The starting design is a 72-residue minibinder with three helices and many arginines. Its target is phosphoheptose isomerase from Bacillota, and the model finds no definite way to seat it there. All structures described here are modeled complexes of the two proteins, and every binding outcome is a prediction from them, not a measurement.

Target sequence: MREQLDRAVDLLIACFRSGNKLLVCGNGGSAADSAHIVGEFVKGFLKKRPLPEEWSAALGGANLQMGLPAIDLTAQGAVISAILNDLGGECVYAQQVLAYANPGDVLIGLSTSGNAKNVELAMRAAKLRGAACIGMTGLGGGRLGALSDILIEAPEAETYRVQEIHLRLYHELCARVEAALFP

Starting binder sequence: GRSLRAEARRVLRDIDRRLASDSDGPARVRLRIARRRLRRALPEAEEDGDSEVTDVLMRAALRWYRYYLRRA

Structure prediction before any mutation:
């Protein structure tokens, strides 16, 4: 688990340094985790991320920070309802991956069982688009295990315990990536 | 096809050379992922199965390397 977290940190640092972006998805409590992760990248988490002085001046001194590009695939209700209605529930994240992902991007898929079909399909789509896949799962990894380039496997079986561990892991992930990119 | 496989083999040699250098860093993870994907997509001489699917995945991995990883 520690080694896989270290690899995920390095992958995201390389991703953001290359001008690439992060996509995140999950269901239920793991959708809340998806939104939380994205929020920690888009603006400062533990560091102030100051704008260049000329940008701050051009923006009238507004209280803004440099951000890292991350998209929560669970957040757009109109897109999700359209995909559910027109294509089917398994497609809700994969269809967005096909639209958004570019080579060098990263998808984080959260599934406490490791068997969420809509996350599985998103990872398959990410591979076709040239994006790397990080899976965050519980014990055993489920079907996401084989699809993940990096698998972060919480050593718990109960959903809420898996999510508690995921919270600590993605806070560390976000903090370490921030520290490397905004020293 | 034949030219696709030749390109994949050239890229694999380049990745192996870059990984053999004693530089550690975030780019190594991406190179290792690209290598694994190319090795899995590149058929052996006796490979059975649908080469069309492997060609699609191979093109995706080569595009990733060509446009984003080679210059890293």
């Amino acid at each position: 688990m520690r080694e896989q977290l270290d690899r995920a940190v390095d992958l995201l640092i390389a991703c953001f340094r290359s001008g690439n972006k992060l996509l995140v998805c999950g269901n239920g409590g793991s959708a809340a985790d998806s939104a939380h992760i994205v929020g920690e990248f888009v603006k400062g988490f533990l560091k102030k991320r100051p704008l260049p002085e000329e940008w701050s001046a051009a923006l009238g001194g507004a209280n803004l920070q440099m951000g890292l590009p991350a998209i929560d695939l669970t957040a757009q209700g109109a897109v999700i309802s359209a995909i559910l209605n027109d294509l089917g529930g398994e497609c809700v994240y994969a269809q967005q991956v096909l639209a958004y992902a570019n080579p060098g991007d990263v998808l984080i898929g959260l599934s406490t069982s490791g068997n969420a079909k809509n996350v599985e399909l998103a990872m398959r789509a990410a591979k076709l688009r040239g994006a790397a896949c990080i899976g965050m799962t519980g014990l055993g990894g489920g079907r996401l295990g084989a699809l993940s380039d990096i698998l972060i496997e919480a050593p718990e079986a109960e959903t809420y315990r898996v999510q508690e561990i995921h919270l600590r892991l993605y806070h560390e992930l976000c903090a370490r990536v921030e520290a490397a990119l905004f020293p | 096809g034949r030219s696709l496989r030749a390109e994949a083999r050239r890229v694999l040699r380049d990745i192996d050379r870059r990984l053999a250098s004693d530089s550690d860093g975030p780019a190594r993870v991406r190179l290792r992922i690209a290598r694994r994907r190319l090795r899995r997509a590149l058929p052996e001489a006796e490979e059975d199965g649908d080469s069309e699917v492997t060609d699609v995945l191979m093109r995706a991995a080569l595009r990733w390397y060509r446009y984003y990883l080679r210059r890293a």

Each variant makes replacements in the best binder so far, called the reference, and is compared with it. Initially, the reference is the starting design.

The first variant changes alanine 60 to aspartate, in helix 3, and predicted binding is reduced. A methyl group gives way to a charge that is costly to bury, but neither complex is defined well enough to identify a cause.

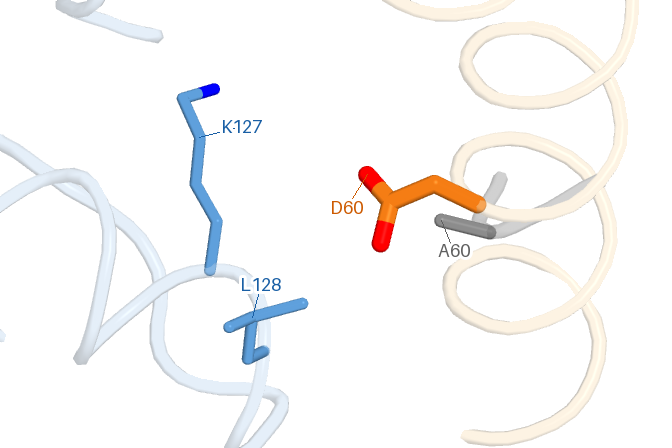
Alanine 60 (gray) to aspartate (orange), with target Lys127 and Leu128 (blue) and the old binder overlaid on the new pose. Each close-up shows one of several predicted models, with close polar atoms joined by dashes; the text follows the consensus of the predictions, so the two can differ.

Changing arginine 30 to phenylalanine, in helix 2, is predicted to be deleterious. The aromatic ring leaves the binder's placement uncertain, so no contact explains the loss.

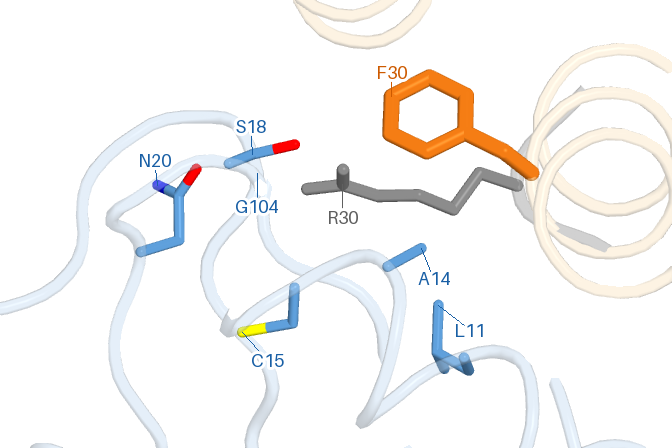
Arginine 30 to phenylalanine, with target Leu11, Ala14, Cys15 and Ser18.

A double replacement, alanine 60 to leucine and tryptophan 64 to glutamate, lowers predicted affinity. Helix 3 gains one hydrophobic side chain and loses another. Their effects cannot be separated, and the docking remains unresolved.

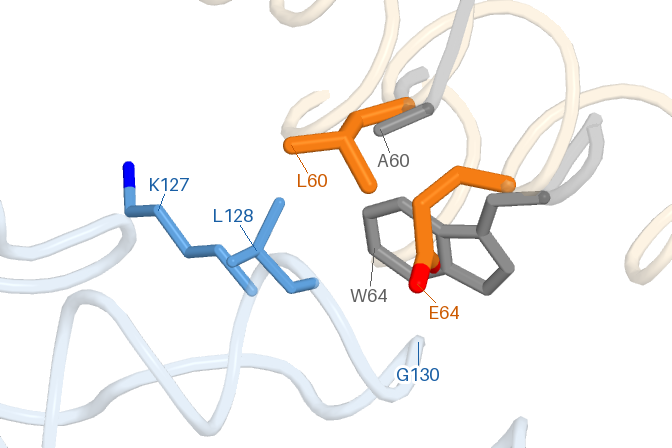
Alanine 60 to leucine and tryptophan 64 to glutamate, overlaid in the new pose, with target Lys127, Leu128 and Gly130.

Alanine 60 to methionine is predicted to be neutral. This variant can be placed on the target, with its flexible methionine against target Leu128 and Arg129. The contact brings no clear advantage, and alanine is retained.

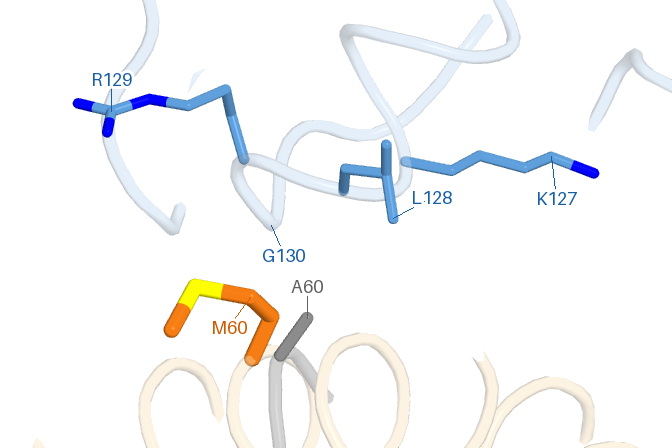
Alanine 60 to methionine, with target Lys127 through Gly130.

Changing tryptophan 64 to tyrosine leaves predicted binding essentially unchanged. Neither aromatic residue gives a settled complex, so the comparison says little about ring preference. Tryptophan stays.

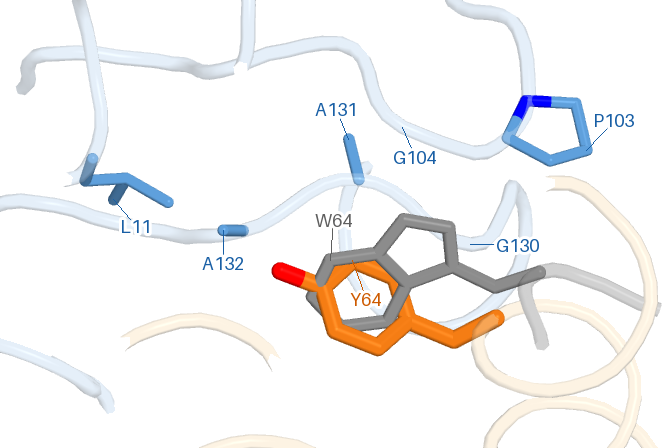
Tryptophan 64 to tyrosine, with target Leu11, Pro103, Gly104 and Gly130 through Ala132.

With arginine 30 to glutamate, the design is less likely to bind, by the model. This charge reversal yields no dependable contacts to interpret.

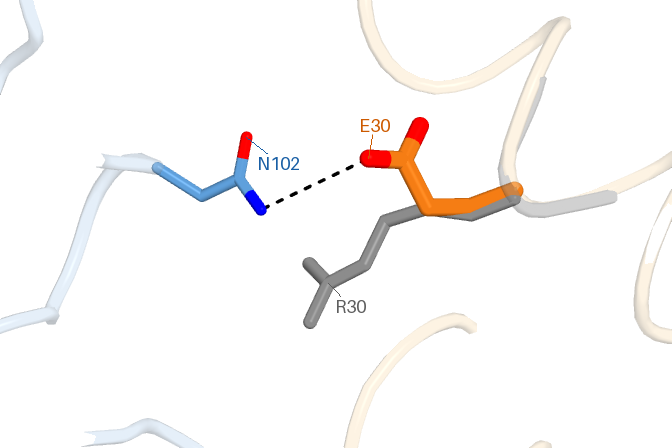
Arginine 30 to glutamate, overlaid in the new pose, with target Asn102.

Combining arginine 30 to methionine with arginine 37 to tyrosine reduces predicted binding. Helix 2 sheds two positive charges without finding a definite position, and neither replacement can be blamed individually.

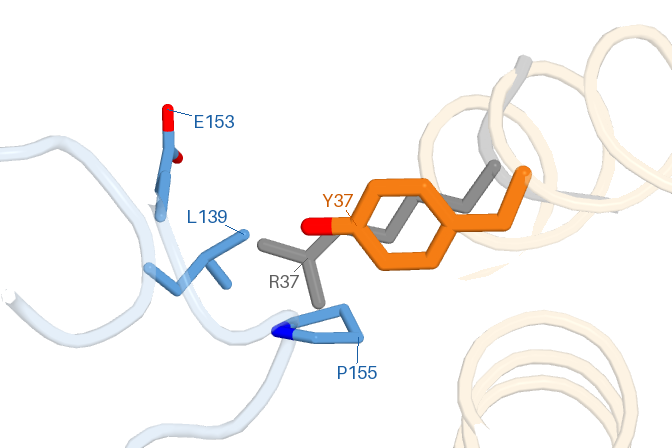
Arginine 37 to tyrosine, overlaid in the new pose, with target Leu139, Glu153 and Pro155.

Predicted affinity is also lower for arginine 30 to alanine. The placement is still unclear, but simply trimming away this long, charged side chain appears insufficient.

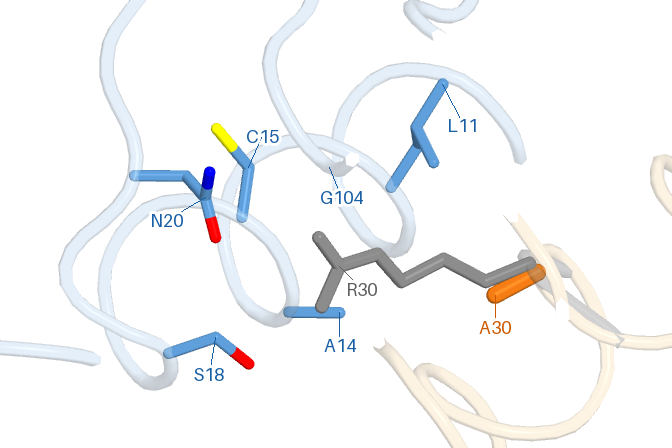
Arginine 30 to alanine, with target Leu11, Ala14, Cys15 and Ser18.

Arginine 37 to lysine in helix 2, paired with leucine 57 to isoleucine in helix 3, is predicted to be deleterious. Both preserve chemical class while altering shape, and there is no reliable interface from which to explain the result.

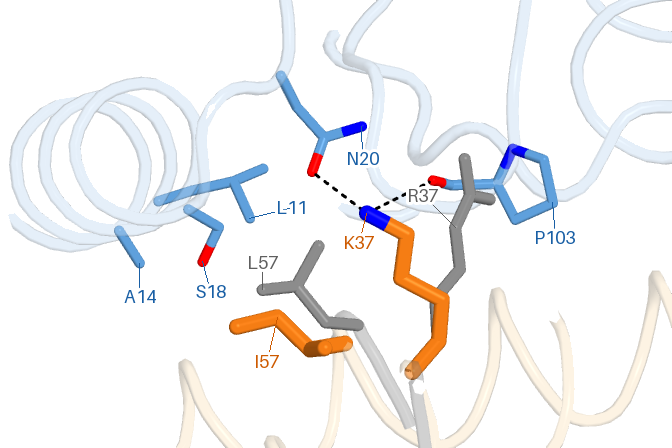
Arginine 37 to lysine and leucine 57 to isoleucine, overlaid in the new pose, with target Leu11, Ala14, Ser18, Asn20 and Pro103.

Changing arginine 32 to glutamate, in helix 2, improves predicted binding. The binder now takes a defined position, in which its Glu32 forms a salt bridge with target Arg7. An arginine in the same place would face another positive charge, so the gain plausibly comes from turning repulsion into attraction. This variant becomes the reference.

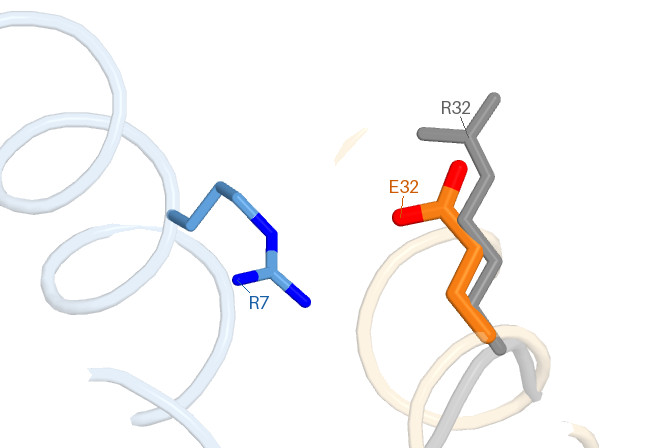
Arginine 32 to glutamate, with target Arg7.

On this background, arginine 30 to isoleucine gives much higher predicted affinity. The arginine lies against target Ala14 and hydrogen bonds to target Ser18, Asn20 and the Gly104 backbone. Isoleucine keeps only the Ala14 contact, and the surrounding interface adjusts. Binder Trp64 gains packing against target Leu11, and binder Arg63 gains a hydrogen bond to the backbone of target Leu128. Binder Trp64 and Tyr68 both leave target Pro103, while binder Arg37 approaches the like charge of target Lys127.

Hydrogen bonds at an interface must repay the cost of stripping water from polar groups, so losing them need not hurt. A compact, branched hydrophobe may let the helices settle more favorably. Hydrophobicity alone is not an established explanation, because phenylalanine and alanine both reduce predicted binding here, although in designs lacking Glu32. Ile30 joins Glu32 in the reference.

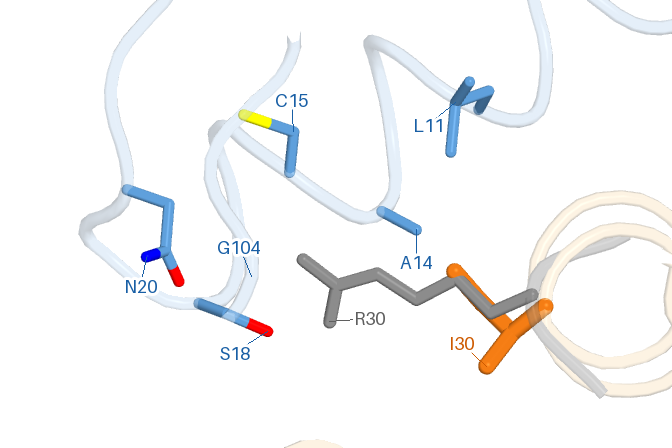
Arginine 30 to isoleucine, with target Ala14, Ser18, Asn20 and Gly104.

Arginine 71 to histidine, near the end of helix 3, is predicted to be deleterious. Either side chain only grazes target Ser18, so the contacts do not account for the difference.

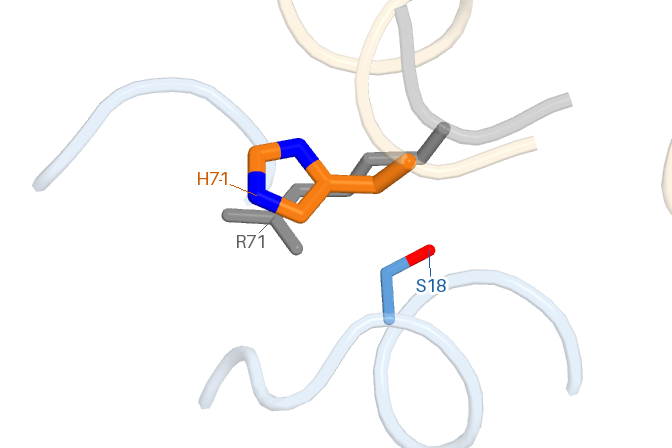
Arginine 71 to histidine, with target Ser18.

Predicted binding is greatly reduced by changing tryptophan 64 to arginine. The tryptophan rests on target Leu11, Gly104, Ala131 and Ala132. Arginine lies along target Gly104, Gly130 and Ala132 and hydrogen bonds to the target backbone at Asp105 and Gly130, but misses Leu11 and Ala131. Binder Tyr68 also loses its contact with target Ala14. The new polar bonds apparently cannot substitute for a broad ring on this patch of nonpolar residues.

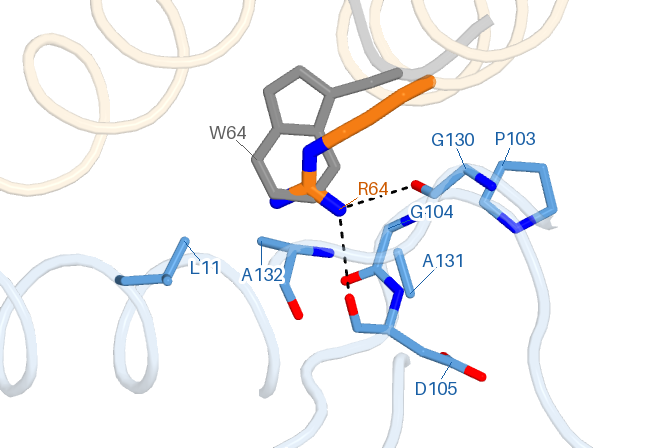
Tryptophan 64 to arginine, with target Leu11, Gly104, Asp105 and Gly130 through Ala132.

A variant combining aspartate 22 to leucine with tryptophan 64 to arginine is far less likely to bind, by the model. Binder position 22 lies in a loop and makes no lasting target contact with either side chain. Binder Arg64 bonds to the backbone of target Gly130 but gives up packing on target Leu11, Gly104 and Ala131, and binder Tyr68 again leaves target Ala14. The resemblance to the single replacement suggests that position 64 drives the loss.

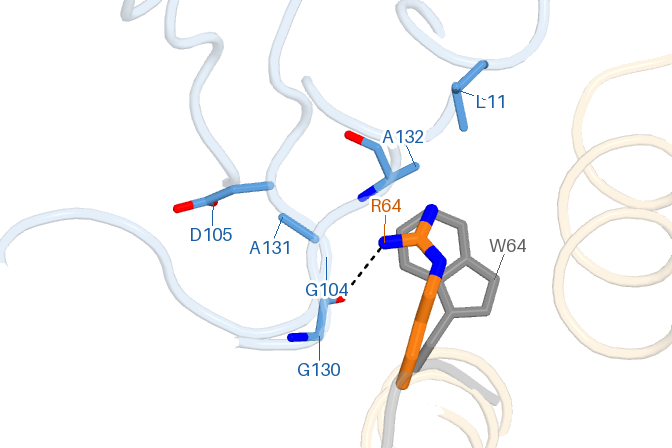
Tryptophan 64 to arginine in the double variant, with target Leu11, Gly104, Asp105 and Gly130 through Ala132.

Arginine 63 to tryptophan, in helix 3, sharply lowers predicted affinity. Both residues touch target Pro103, and tryptophan adds packing against target Arg129, but the hydrogen bond to the backbone of target Leu128 disappears. This site seems to suit a long, flexible hydrogen bond donor better than a bulky ring.

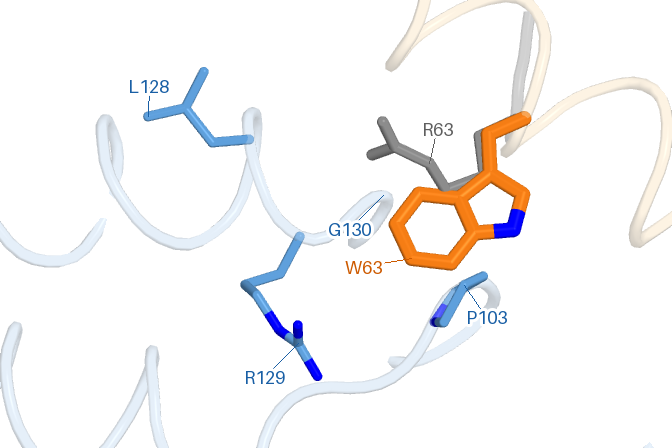
Arginine 63 to tryptophan, with target Pro103 and Leu128 through Gly130.

Together, tyrosine 67 to histidine and arginine 71 to histidine, both in helix 3, are predicted to be beneficial. Binder His67 preserves the tyrosine's hydrogen bond to target Asn20 and its packing on target Asn20, Pro103 and Gly104, while dropping a bond to the backbone of target Ser18. Binder His71 now rests against that serine, which arginine only brushes.

Since His71 alone reduces predicted binding, the smaller ring at position 67 may help it approach. His67 is not tested alone, however, so the gain belongs to the pair. Both enter the reference.

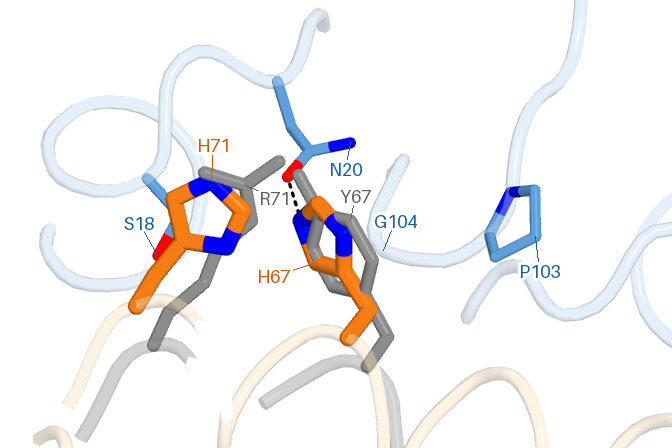
Tyrosine 67 to histidine and arginine 71 to histidine, with target Ser18, Asn20, Pro103 and Gly104.

Applied to this reference, tryptophan 64 to arginine reduces predicted binding. Arginine retains the packing on target Gly104, Gly130, Ala131 and Ala132 and adds hydrogen bonds to the target backbone at Asp105 and Gly130. Target Leu11 is the only partner lost, which supports the inference that this hydrophobic contact matters.

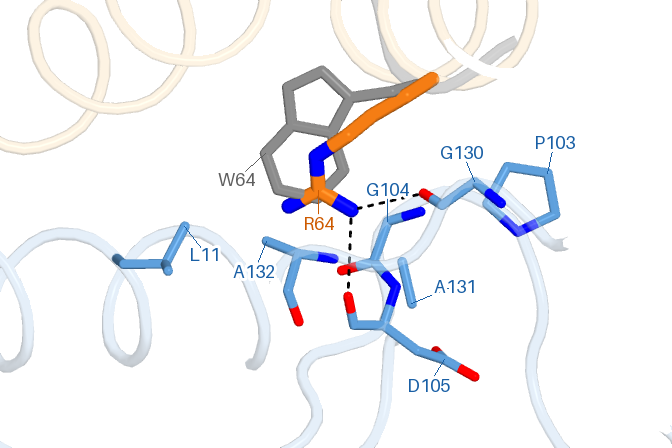
Tryptophan 64 to arginine, with target Leu11, Pro103 through Asp105 and Gly130 through Ala132.

Pairing arginine 63 to alanine with tryptophan 64 to arginine gives lower predicted affinity. Binder Ala63 scarcely reaches target Pro103 and loses the bond to the backbone of target Leu128, while binder Arg64 again trades target Leu11 for backbone hydrogen bonds. New packing between binder Val56 and target Leu128 apparently does not compensate. Arg64 is already unfavorable alone, so the alanine's share is uncertain.

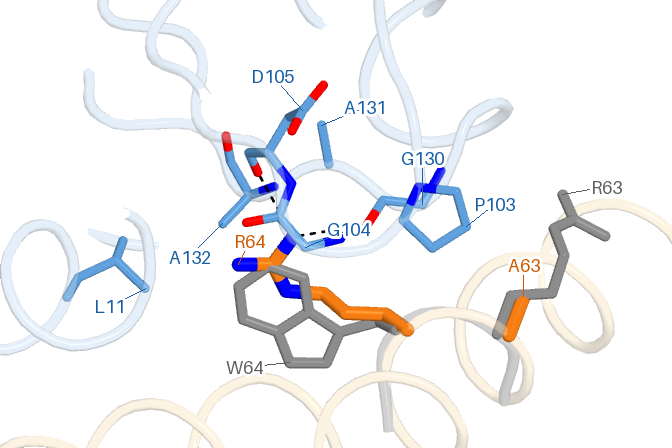
Arginine 63 to alanine and tryptophan 64 to arginine, with target Leu11, Pro103 through Asp105 and Gly130 through Ala132.

The best design overall carries arginine 30 to isoleucine, arginine 32 to glutamate, tyrosine 67 to histidine and arginine 71 to histidine. Its predicted binding is greatly improved over the start, and its modeled interface is well defined.

Final binder sequence: GRSLRAEARRVLRDIDRRLASDSDGPARVILEIARRRLRRALPEAEEDGDSEVTDVLMRAALRWYRHYLRHA

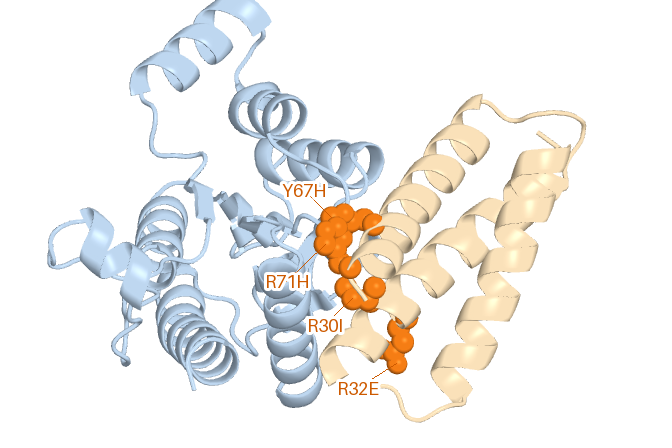
The final complex, with the target pale blue, the binder pale orange and the side chains that differ from the start as orange spheres.

For this target, the predictions favor two helices presenting a nonpolar face with well-placed polar groups. On helix 2, binder Pro26, Val29, Ile30 and Ile33 cover the target helix around Leu11 and Ala14, with a compact, branched hydrophobe preferred at position 30. An acidic side chain at binder position 32 complements target Arg7. Binder Arg37 forms a salt bridge with target Asp149, although it lies near the positive charge of target Lys127, as do binder Arg36 and Arg40.

On helix 3, the predictions favor arginine at position 63 to reach the backbone of target Leu128, and tryptophan at 64 to span from target Leu11 to the glycine and alanine patch. Histidines at 67 and 71 are favored as a pair beside target Asn20 and Ser18. Binder Tyr68 adds packing around target Ala14 and a hydrogen bond to the backbone of target Gly104, while alanine suffices at binder position 60, against target Leu128.

The predictions disfavor arginine at binder positions 32 and 64, tryptophan at 63, and histidine at 71 without its partner at 67. At positions 30 and 64 in particular, they favor a well-fitting hydrophobic side chain over an arginine that makes more hydrogen bonds.